# Design review: a nanobody against Achromobacter Cas2

Target, the CRISPR-associated endonuclease Cas2 from Achromobacter: MAHYFIAYDLTNASQERYQELEDLIESLGTSVHLQYSVFYLRSNMELKALRDTIGTKINKNEKLMVIDAKNCIGKGHGNDWDTLLAVWKRP

Starting nanobody: QVQLQESGGGLVQAGGSLRLSCVASGRTSSLKSMVWFRQAPGKERKFVAAIYKGRTFYAESVKGRFTISRDNAKNTVHLQMNSLKPEDTAVYYCHSTDHELGVDYWGKGTQVTVSS

A model of the two together, with the target as the first chain:
Amino acid sequence: MAHYFIAYDLTNASQERYQELEDLIESLGTSVHLQYSVFYLRSNMELKALRDTIGTKINKNEKLMVIDAKNCIGKGHGNDWDTLLAVWKRP
Amino acid sequence: QVQLQESGGGLVQAGGSLRLSCVASGRTSSLKSMVWFRQAPGKERKFVAAIYKGRTFYAESVKGRFTISRDNAKNTVHLQMNSLKPEDTAVYYCHSTDHELGVDYWGKGTQVTVSS
Repeated sequence: MAHYFIAYDLTNASQERYQELEDLIESLGTSVHLQYSVFYLRSNMELKALRDTIGTKINKNEKLMVIDAKNCIGKGHGNDWDTLLAVWKRP
Repeated sequence: QVQLQESGGGLVQAGGSLRLSCVASGRTSSLKSMVWFRQAPGKERKFVAAIYKGRTFYAESVKGRFTISRDNAKNTVHLQMNSLKPEDTAVYYCHSTDHELGVDYWGKGTQVTVSS
């Protein structure tokens, strides 16, 4: 199982587009919505497959980044960080 | 605790159709998403389609040809595959996440072979 961070920038997107993208990310594994446009995702999908899948909802002038992370440290997320750590430490 | 079993694969000529099923059994009440992946020999597993919170998602290569649907009463997800092409040849896997336990489940896969 790998630990991913997913960051994106949508341009002039509706609330429905944001919700659709969030639901897609959530469908791919156990996730935590950390910041407005940043998710943690635990999955055994490969990095390229994850980028390509989420990328189907990213338009030409928008941005997507998928990071395969070895470790992470955060500040200011409160209980969401505790949830991330609990998921991260699973076998 | 959860087992996923795919069925409905087989050999079909290009242009033909197949209907795959994935049946979940065991402690299924916390399963929220159902996702189809496929893997051709020597290649990475690739996303095909997902159903989650009443939304459906499709890989660009299958849009308009494949339809995912869910029968919650039978804990079953279907993948209707129409206008099949040789490049659709792969083992098809279903996948789900238990959001309460935070674990992923995979089926054993079903082979789909599309001859030209």

The site has an acidic helical face, formed by target E16, E20, D23 and E26, with L24 and S27 alongside. The binder's CDR2 lies against this face, its framework covers target M45 and T53, and CDR3 reaches target M1, G29 and R90. Residues are numbered sequentially along each chain, not by an antibody scheme.

Nothing here has been measured: every structure and outcome is a computed prediction. Each round edits the incumbent, the best design so far.

## Round 1: R55->I

The predicted verdict on R55->I is greatly reduced binding. In CDR2, binder R55 forms salt bridges with target E16 and D23 and rests against E20. Isoleucine is short, branched and uncharged, and the variant cannot be placed reliably on the target. The likely cause is the loss of a positive charge among these carboxylates.

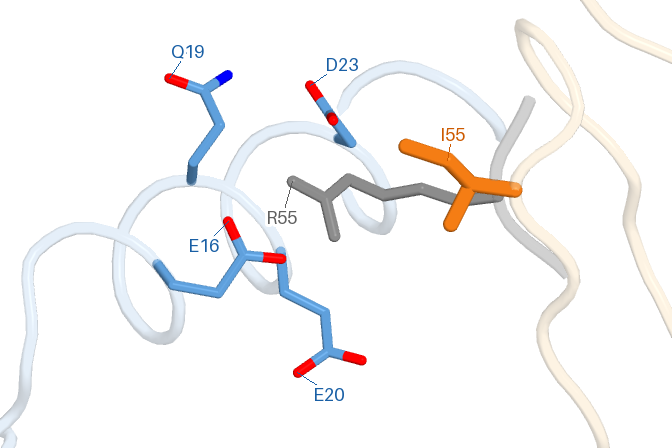
R55->I overlaid on the incumbent's pose near target E16, Q19, E20 and D23, with the old side chain gray, the new one orange and target residues blue. Each close-up shows one of several predicted models, with close polar atoms joined by dashes; the text goes by what most predictions agree on, which may be fewer bonds.

## Round 2: Y52->F + D104->F

The Y52->F + D104->F variant looks like a worse binder than the incumbent in the model. Binder Y52, in CDR2, hydrogen-bonds to target E26, while D104, in CDR3, touches target M1. Each phenylalanine removes a polar group, but the variant's pose is uncertain and the two effects cannot be separated.

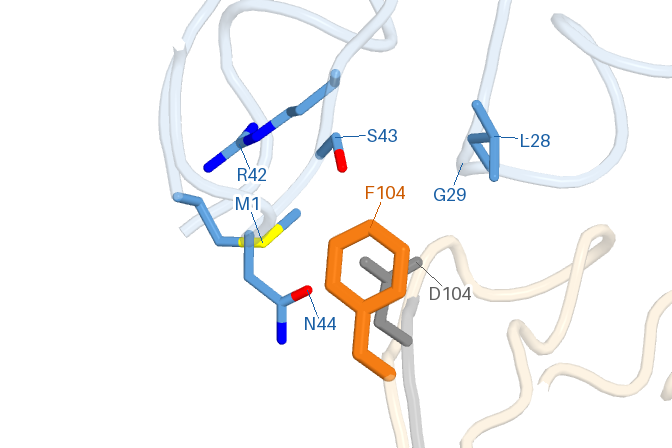
D104->F beside target M1, L28, G29, R42, S43 and N44.

## Round 3: R55->N

The expectation is that R55->N weakens binding severely. Asparagine can donate hydrogen bonds, but lacks the charge and reach with which arginine bridges target E16 and D23. No dependable pose emerges, suggesting that polarity alone is not enough here.

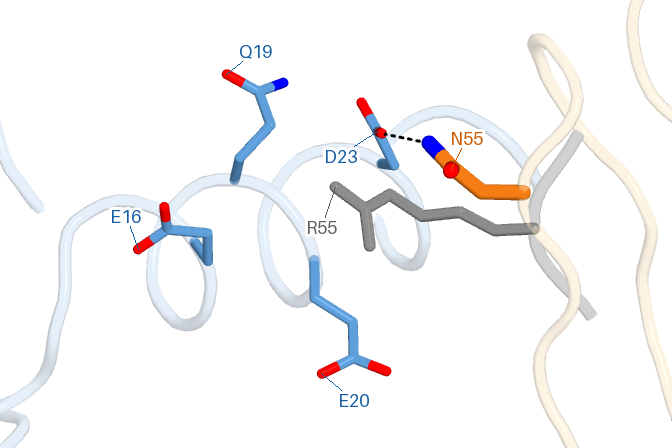
R55->N beside target E16, Q19, E20 and D23.

## Round 4: Y58->F

The modelled interaction between the target and the Y58->F variant is essentially unaffected. This CDR2 residue only grazes target T56, with or without its hydroxyl, so that group probably contributes little. The starting design remains the incumbent.

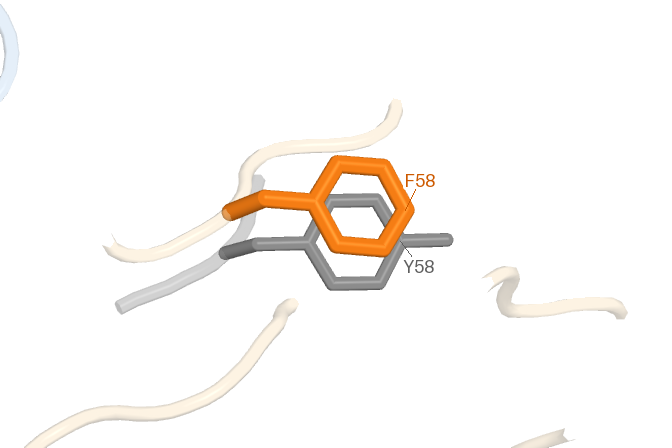
Y58->F, with no target residue close enough to draw.

## Round 5: S33->N

With S33->N, predicted binding stays about where it was. Asparagine in CDR1 does what serine did, lying against target S27 and hydrogen-bonding to its backbone. Binder W106 loses its hydrogen bond to target N44 at no evident net cost. The edit is not kept.

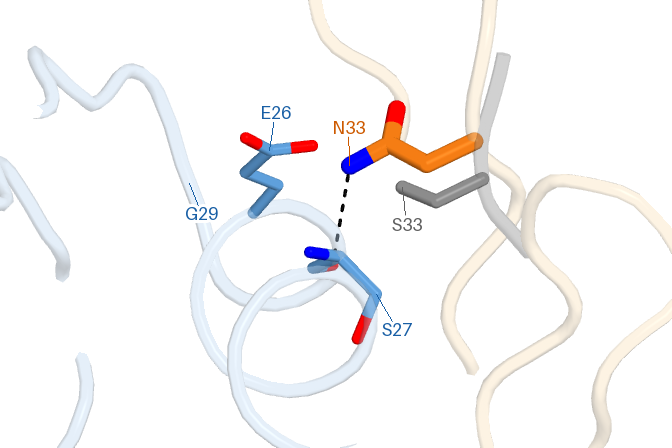
S33->N near target E26, S27 and G29.

## Round 6: F57->R

Engineered into the incumbent, F57->R is predicted to loosen binding drastically. Binder F57, in CDR2, sits against target E20, D23, L24 and K57, whereas the arginine variant finds no convincing pose. Despite the nearby acids, a positive charge may be a poor match for the target's nonpolar L24 and positive K57.

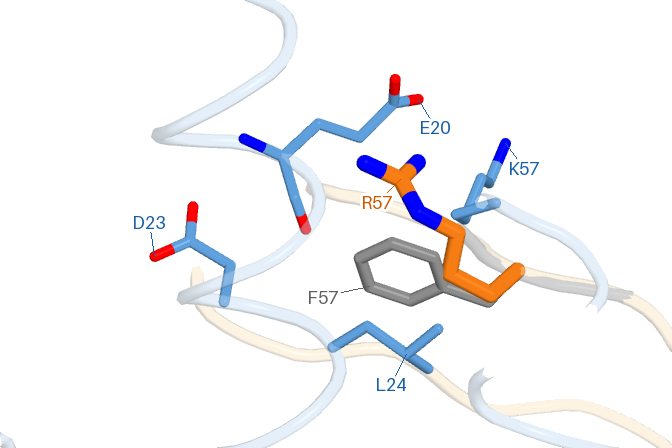
F57->R overlaid on the incumbent's pose, with target E20, D23, L24 and K57.

## Round 7: S33->G

The computed verdict on S33->G is greatly improved binding. Glycine gives up serine's hydrogen bond to target S27 and makes no lasting contact itself. Elsewhere, binder V35 now meets target S27, binder R55 meets target Q19, and binder H99 meets target T30. The like-charge approach of binder K63 to target K57 disappears, as does the bond from binder W106 to target N44.

Since serine and asparagine fare alike, glycine's flexibility or its lack of a side chain may let the surrounding surface settle better. This variant becomes the incumbent.

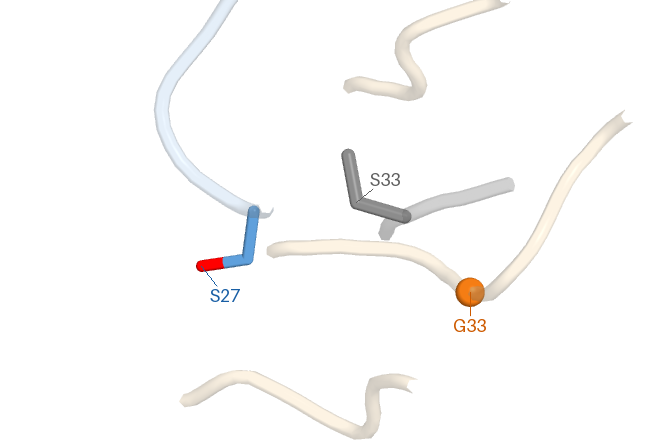
S33->G next to target S27.

## Round 8: Y52->F

In the prediction, the Y52->F variant looks like a poorer binder than the incumbent. The ring still lies across target D23, E26 and S27, but the hydrogen bond to E26 is gone. With the edit now isolated and the packing preserved, the missing hydroxyl is the probable cause.

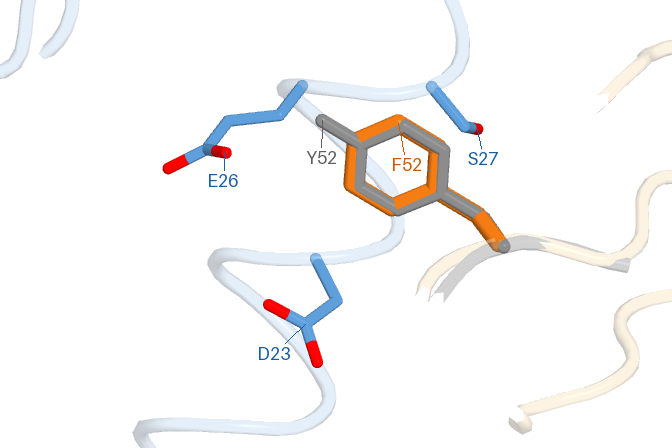
Y52->F against target D23, E26 and S27.

## Round 9: R55->K + F57->Y

The model suggests that R55->K + F57->Y weakens binding. Lysine keeps the charge but loses the salt bridges to target E16 and D23, and only brushes E16 and E20. Tyrosine gains a hydrogen bond to the backbone of target E20 and loses contact with D23, while binder D104 picks up target G29. Lysine may be a poor substitute for arginine's broad guanidinium group, though either edit could be responsible.

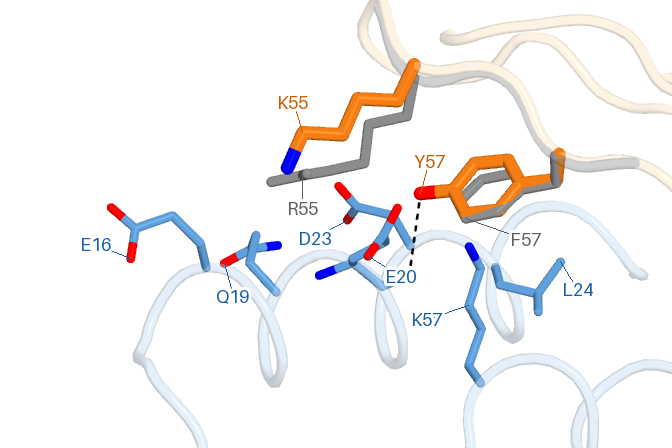
R55->K + F57->Y among target E16, Q19, E20, D23, L24 and K57.

## Round 10: F57->R + D104->E

The predicted interaction between the target and the F57->R + D104->E variant suffers badly. In the incumbent, binder F57 covers the patch around target L24, and binder D104 hydrogen-bonds to the backbone and side chain of target T30. The variant has no trustworthy pose. F57->R was very damaging alone in round 6 and may be enough to explain this, leaving the effect of the longer acid unknown.

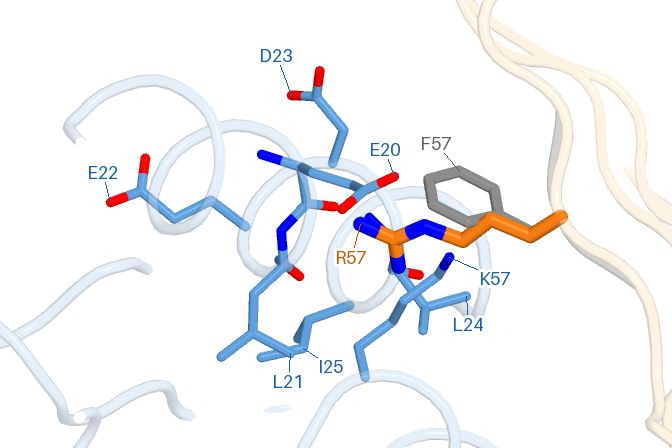
F57->R overlaid on the incumbent's pose, with target E20 through I25 and K57.

## Round 11: R55->Y

With R55->Y, computed binding falls steeply. Tyrosine offers bulk and a hydroxyl, but cannot replace the salt bridges to target E16 and D23, and the model no longer settles on a pose. A large neutral side chain seems to serve no better than a smaller one.

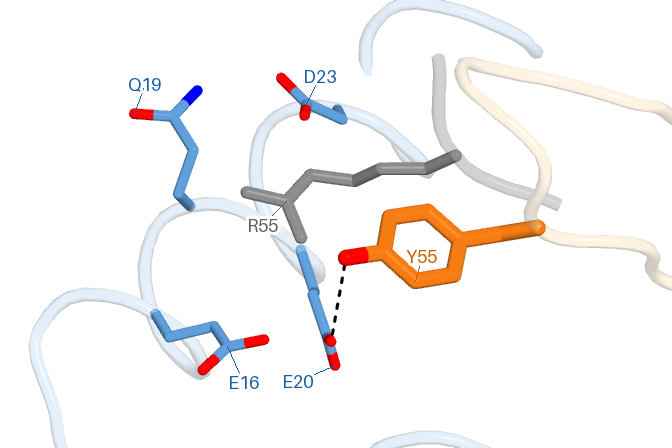
R55->Y beside target E16, Q19, E20 and D23.

## Round 12: S29->F + F57->I

Built into the incumbent, S29->F + F57->I tightens predicted binding. Binder position 29, in CDR1, has no persistent target contact before or after. Binder I57 keeps the packing against target E20, D23 and L24 but no longer reaches target K57, so an aromatic ring appears unnecessary.

The framework contacts also shift. Binder E44 trades an unfavorable neighbor, target E46, for a salt bridge with target K48. Binder F37 gains target T53, while binder F47 loses target L28. The better charge pairing may help, but neither edit can be credited alone. Both are carried forward.

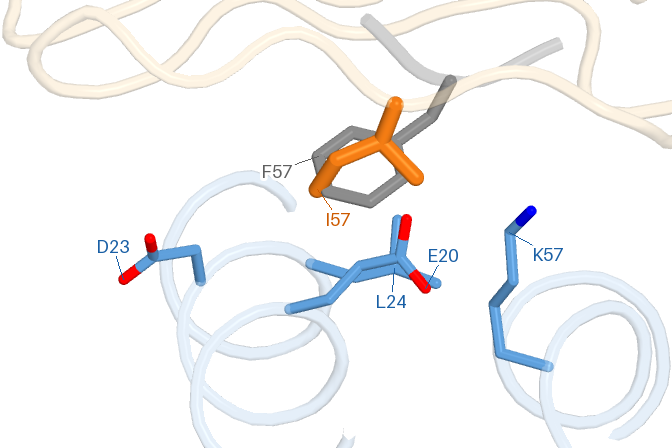
F57->I with target E20, D23, L24 and K57.

## Round 13: Y52->L + G102->D

The modelled verdict on Y52->L + G102->D is sharply reduced binding. Leucine removes the ring and hydroxyl that engage target E26 and its neighbors. Aspartate adds bulk and charge in CDR3, where the backbone of binder G102 hydrogen-bonds to target R42. Either could be disruptive, and the pose is too uncertain to show new contacts.

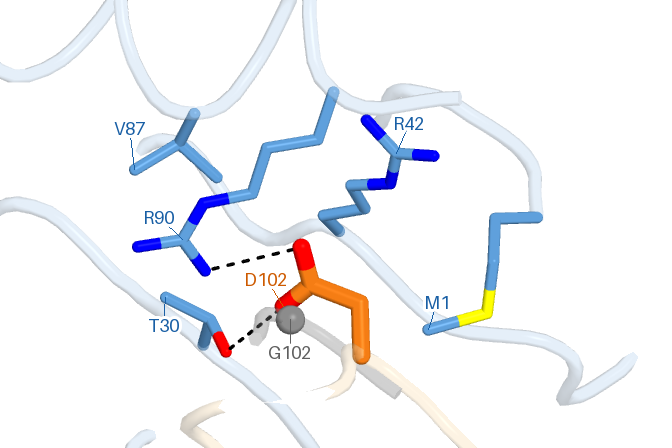
G102->D near target M1, T30, R42, V87 and R90.

## Round 14: L101->D

The L101->D variant is predicted to be a worse binder than the incumbent. Both leucine and aspartate at this CDR3 position only skim target R90, and the new acid forms no salt bridge with it. Next door, binder G102 loses its backbone hydrogen bond to target R42, which suggests that the edit disturbs the loop.

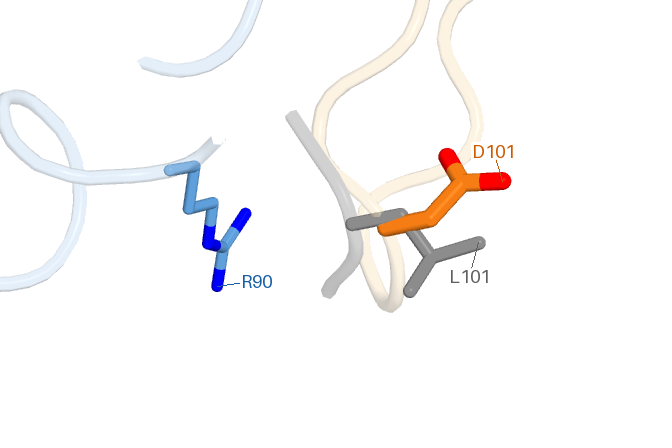
L101->D near target R90.

## Round 15: G102->A

The expectation is that G102->A strengthens binding. Alanine retains the backbone hydrogen bond to target R42 and adds packing against target T30, R42 and R90. Binder H95 also gains a hydrogen bond to target N44 while leaving L28. The methyl group plausibly fills a small space without displacing the backbone. The edit joins the incumbent.

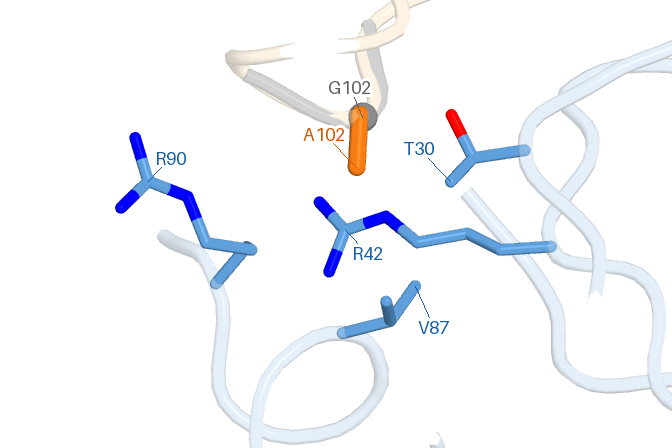
G102->A among target T30, R42, V87 and R90.

## Round 16: R55->Y

The computed interaction between the target and the R55->Y variant again suffers heavily. Arginine still bridges target E16 and D23 in the updated incumbent, and tyrosine again leaves the complex without a reliable pose. The gains since round 11 apparently cannot make up for the lost charge.

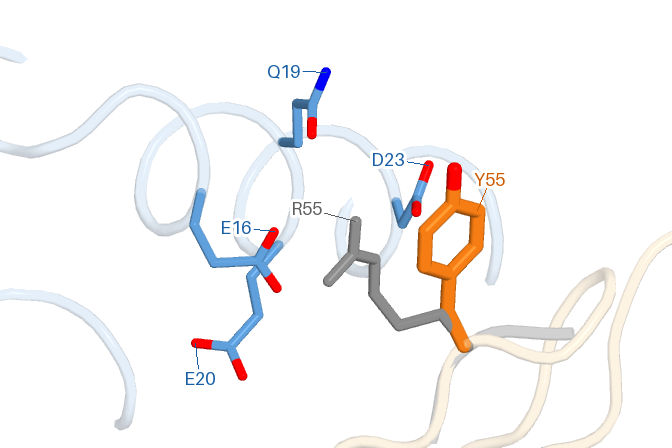
R55->Y overlaid on the incumbent's pose, with target E16, Q19, E20 and D23.

## Round 17: H99->V

With H99->V, modelled binding more or less stays put. Binder H99, in CDR3, lightly touches target E26, G29 and T30, and valine grazes only T30. Binder H95 and T97 gain packing against target L28 and T30, respectively, while binder R55 loses its salt bridge to target E16 and its packing against E20 and D23. These changes may offset one another, or the surviving bridge to target D23 may be the more important one. The incumbent stands.

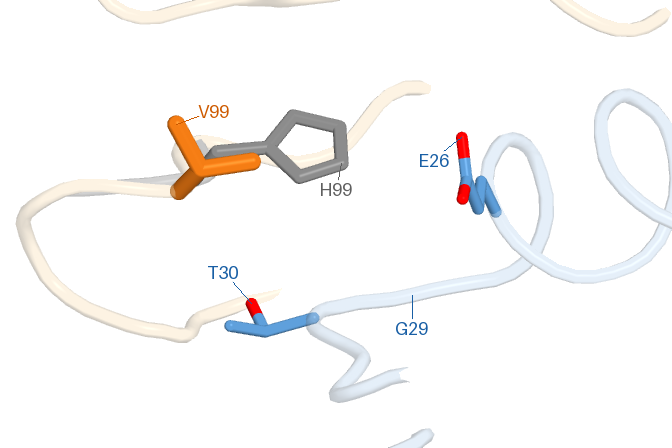
H99->V near target E26, G29 and T30.

## Round 18: R55->M + Y105->D

Introduced into the incumbent, R55->M + Y105->D is predicted to loosen binding greatly. Methionine has much of arginine's length but no charge for target E16 and D23. Binder Y105, in CDR3, has only glancing contact with target N44 before the edit. No clear pose results. Earlier rounds point to the loss of R55, although the new aspartate may contribute.

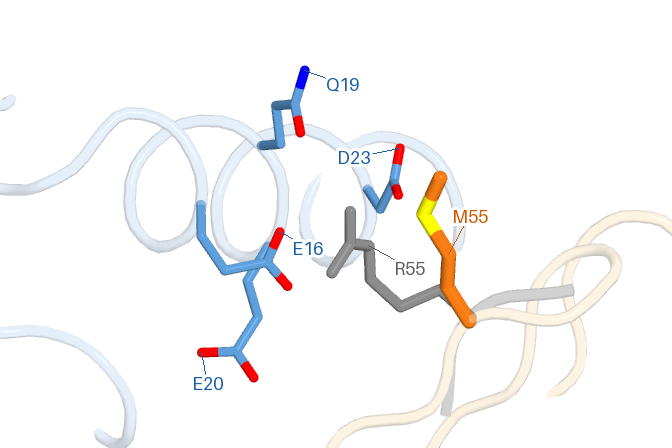
R55->M beside target E16, Q19, E20 and D23.

## The final design and what the target wants

The best design is the one from round 15, carrying S29->F + S33->G + F57->I + G102->A. It is predicted to bind far better than the starting nanobody, and its interface is modelled with confidence.

Final sequence: QVQLQESGGGLVQAGGSLRLSCVASGRTFSLKGMVWFRQAPGKERKFVAAIYKGRTIYAESVKGRFTISRDNAKNTVHLQMNSLKPEDTAVYYCHSTDHELAVDYWGKGTQVTVSS

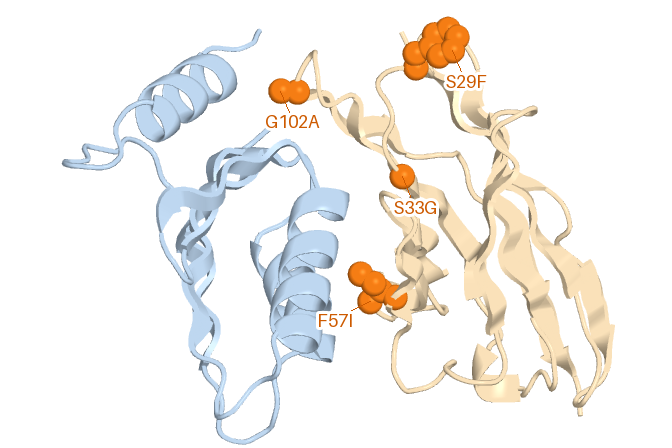
The whole final complex, with the target pale blue, the binder pale orange and the side chains that differ from the start as orange spheres.

The predictions favor a CDR2 matched to the acidic helix. That means arginine at binder position 55 for target D23 and E16, and tyrosine at 52, whose hydroxyl engages target E26. Binder K53 also pairs with target E26, but is untested. Binder position 57 suits a hydrophobic side chain against target L24, either phenylalanine or isoleucine, the latter tried only alongside S29->F.

In the other loops, the predictions favor small residues: glycine at binder position 33 and alanine at 102, with the backbone hydrogen bond to target R42 intact. In the framework, binder F37 and F47 cover the surface around target T53, and binder E44 pairs with target K48, though none of these is tested by an edit. Y58->F and H99->V make little difference.

The changes to avoid, as modelled, are replacing binder R55, removing the Y52 hydroxyl, and placing arginine at 57 or aspartate at 101. In those last two cases, an opposite charge nearby on the target is not enough to justify giving up a hydrophobic side chain.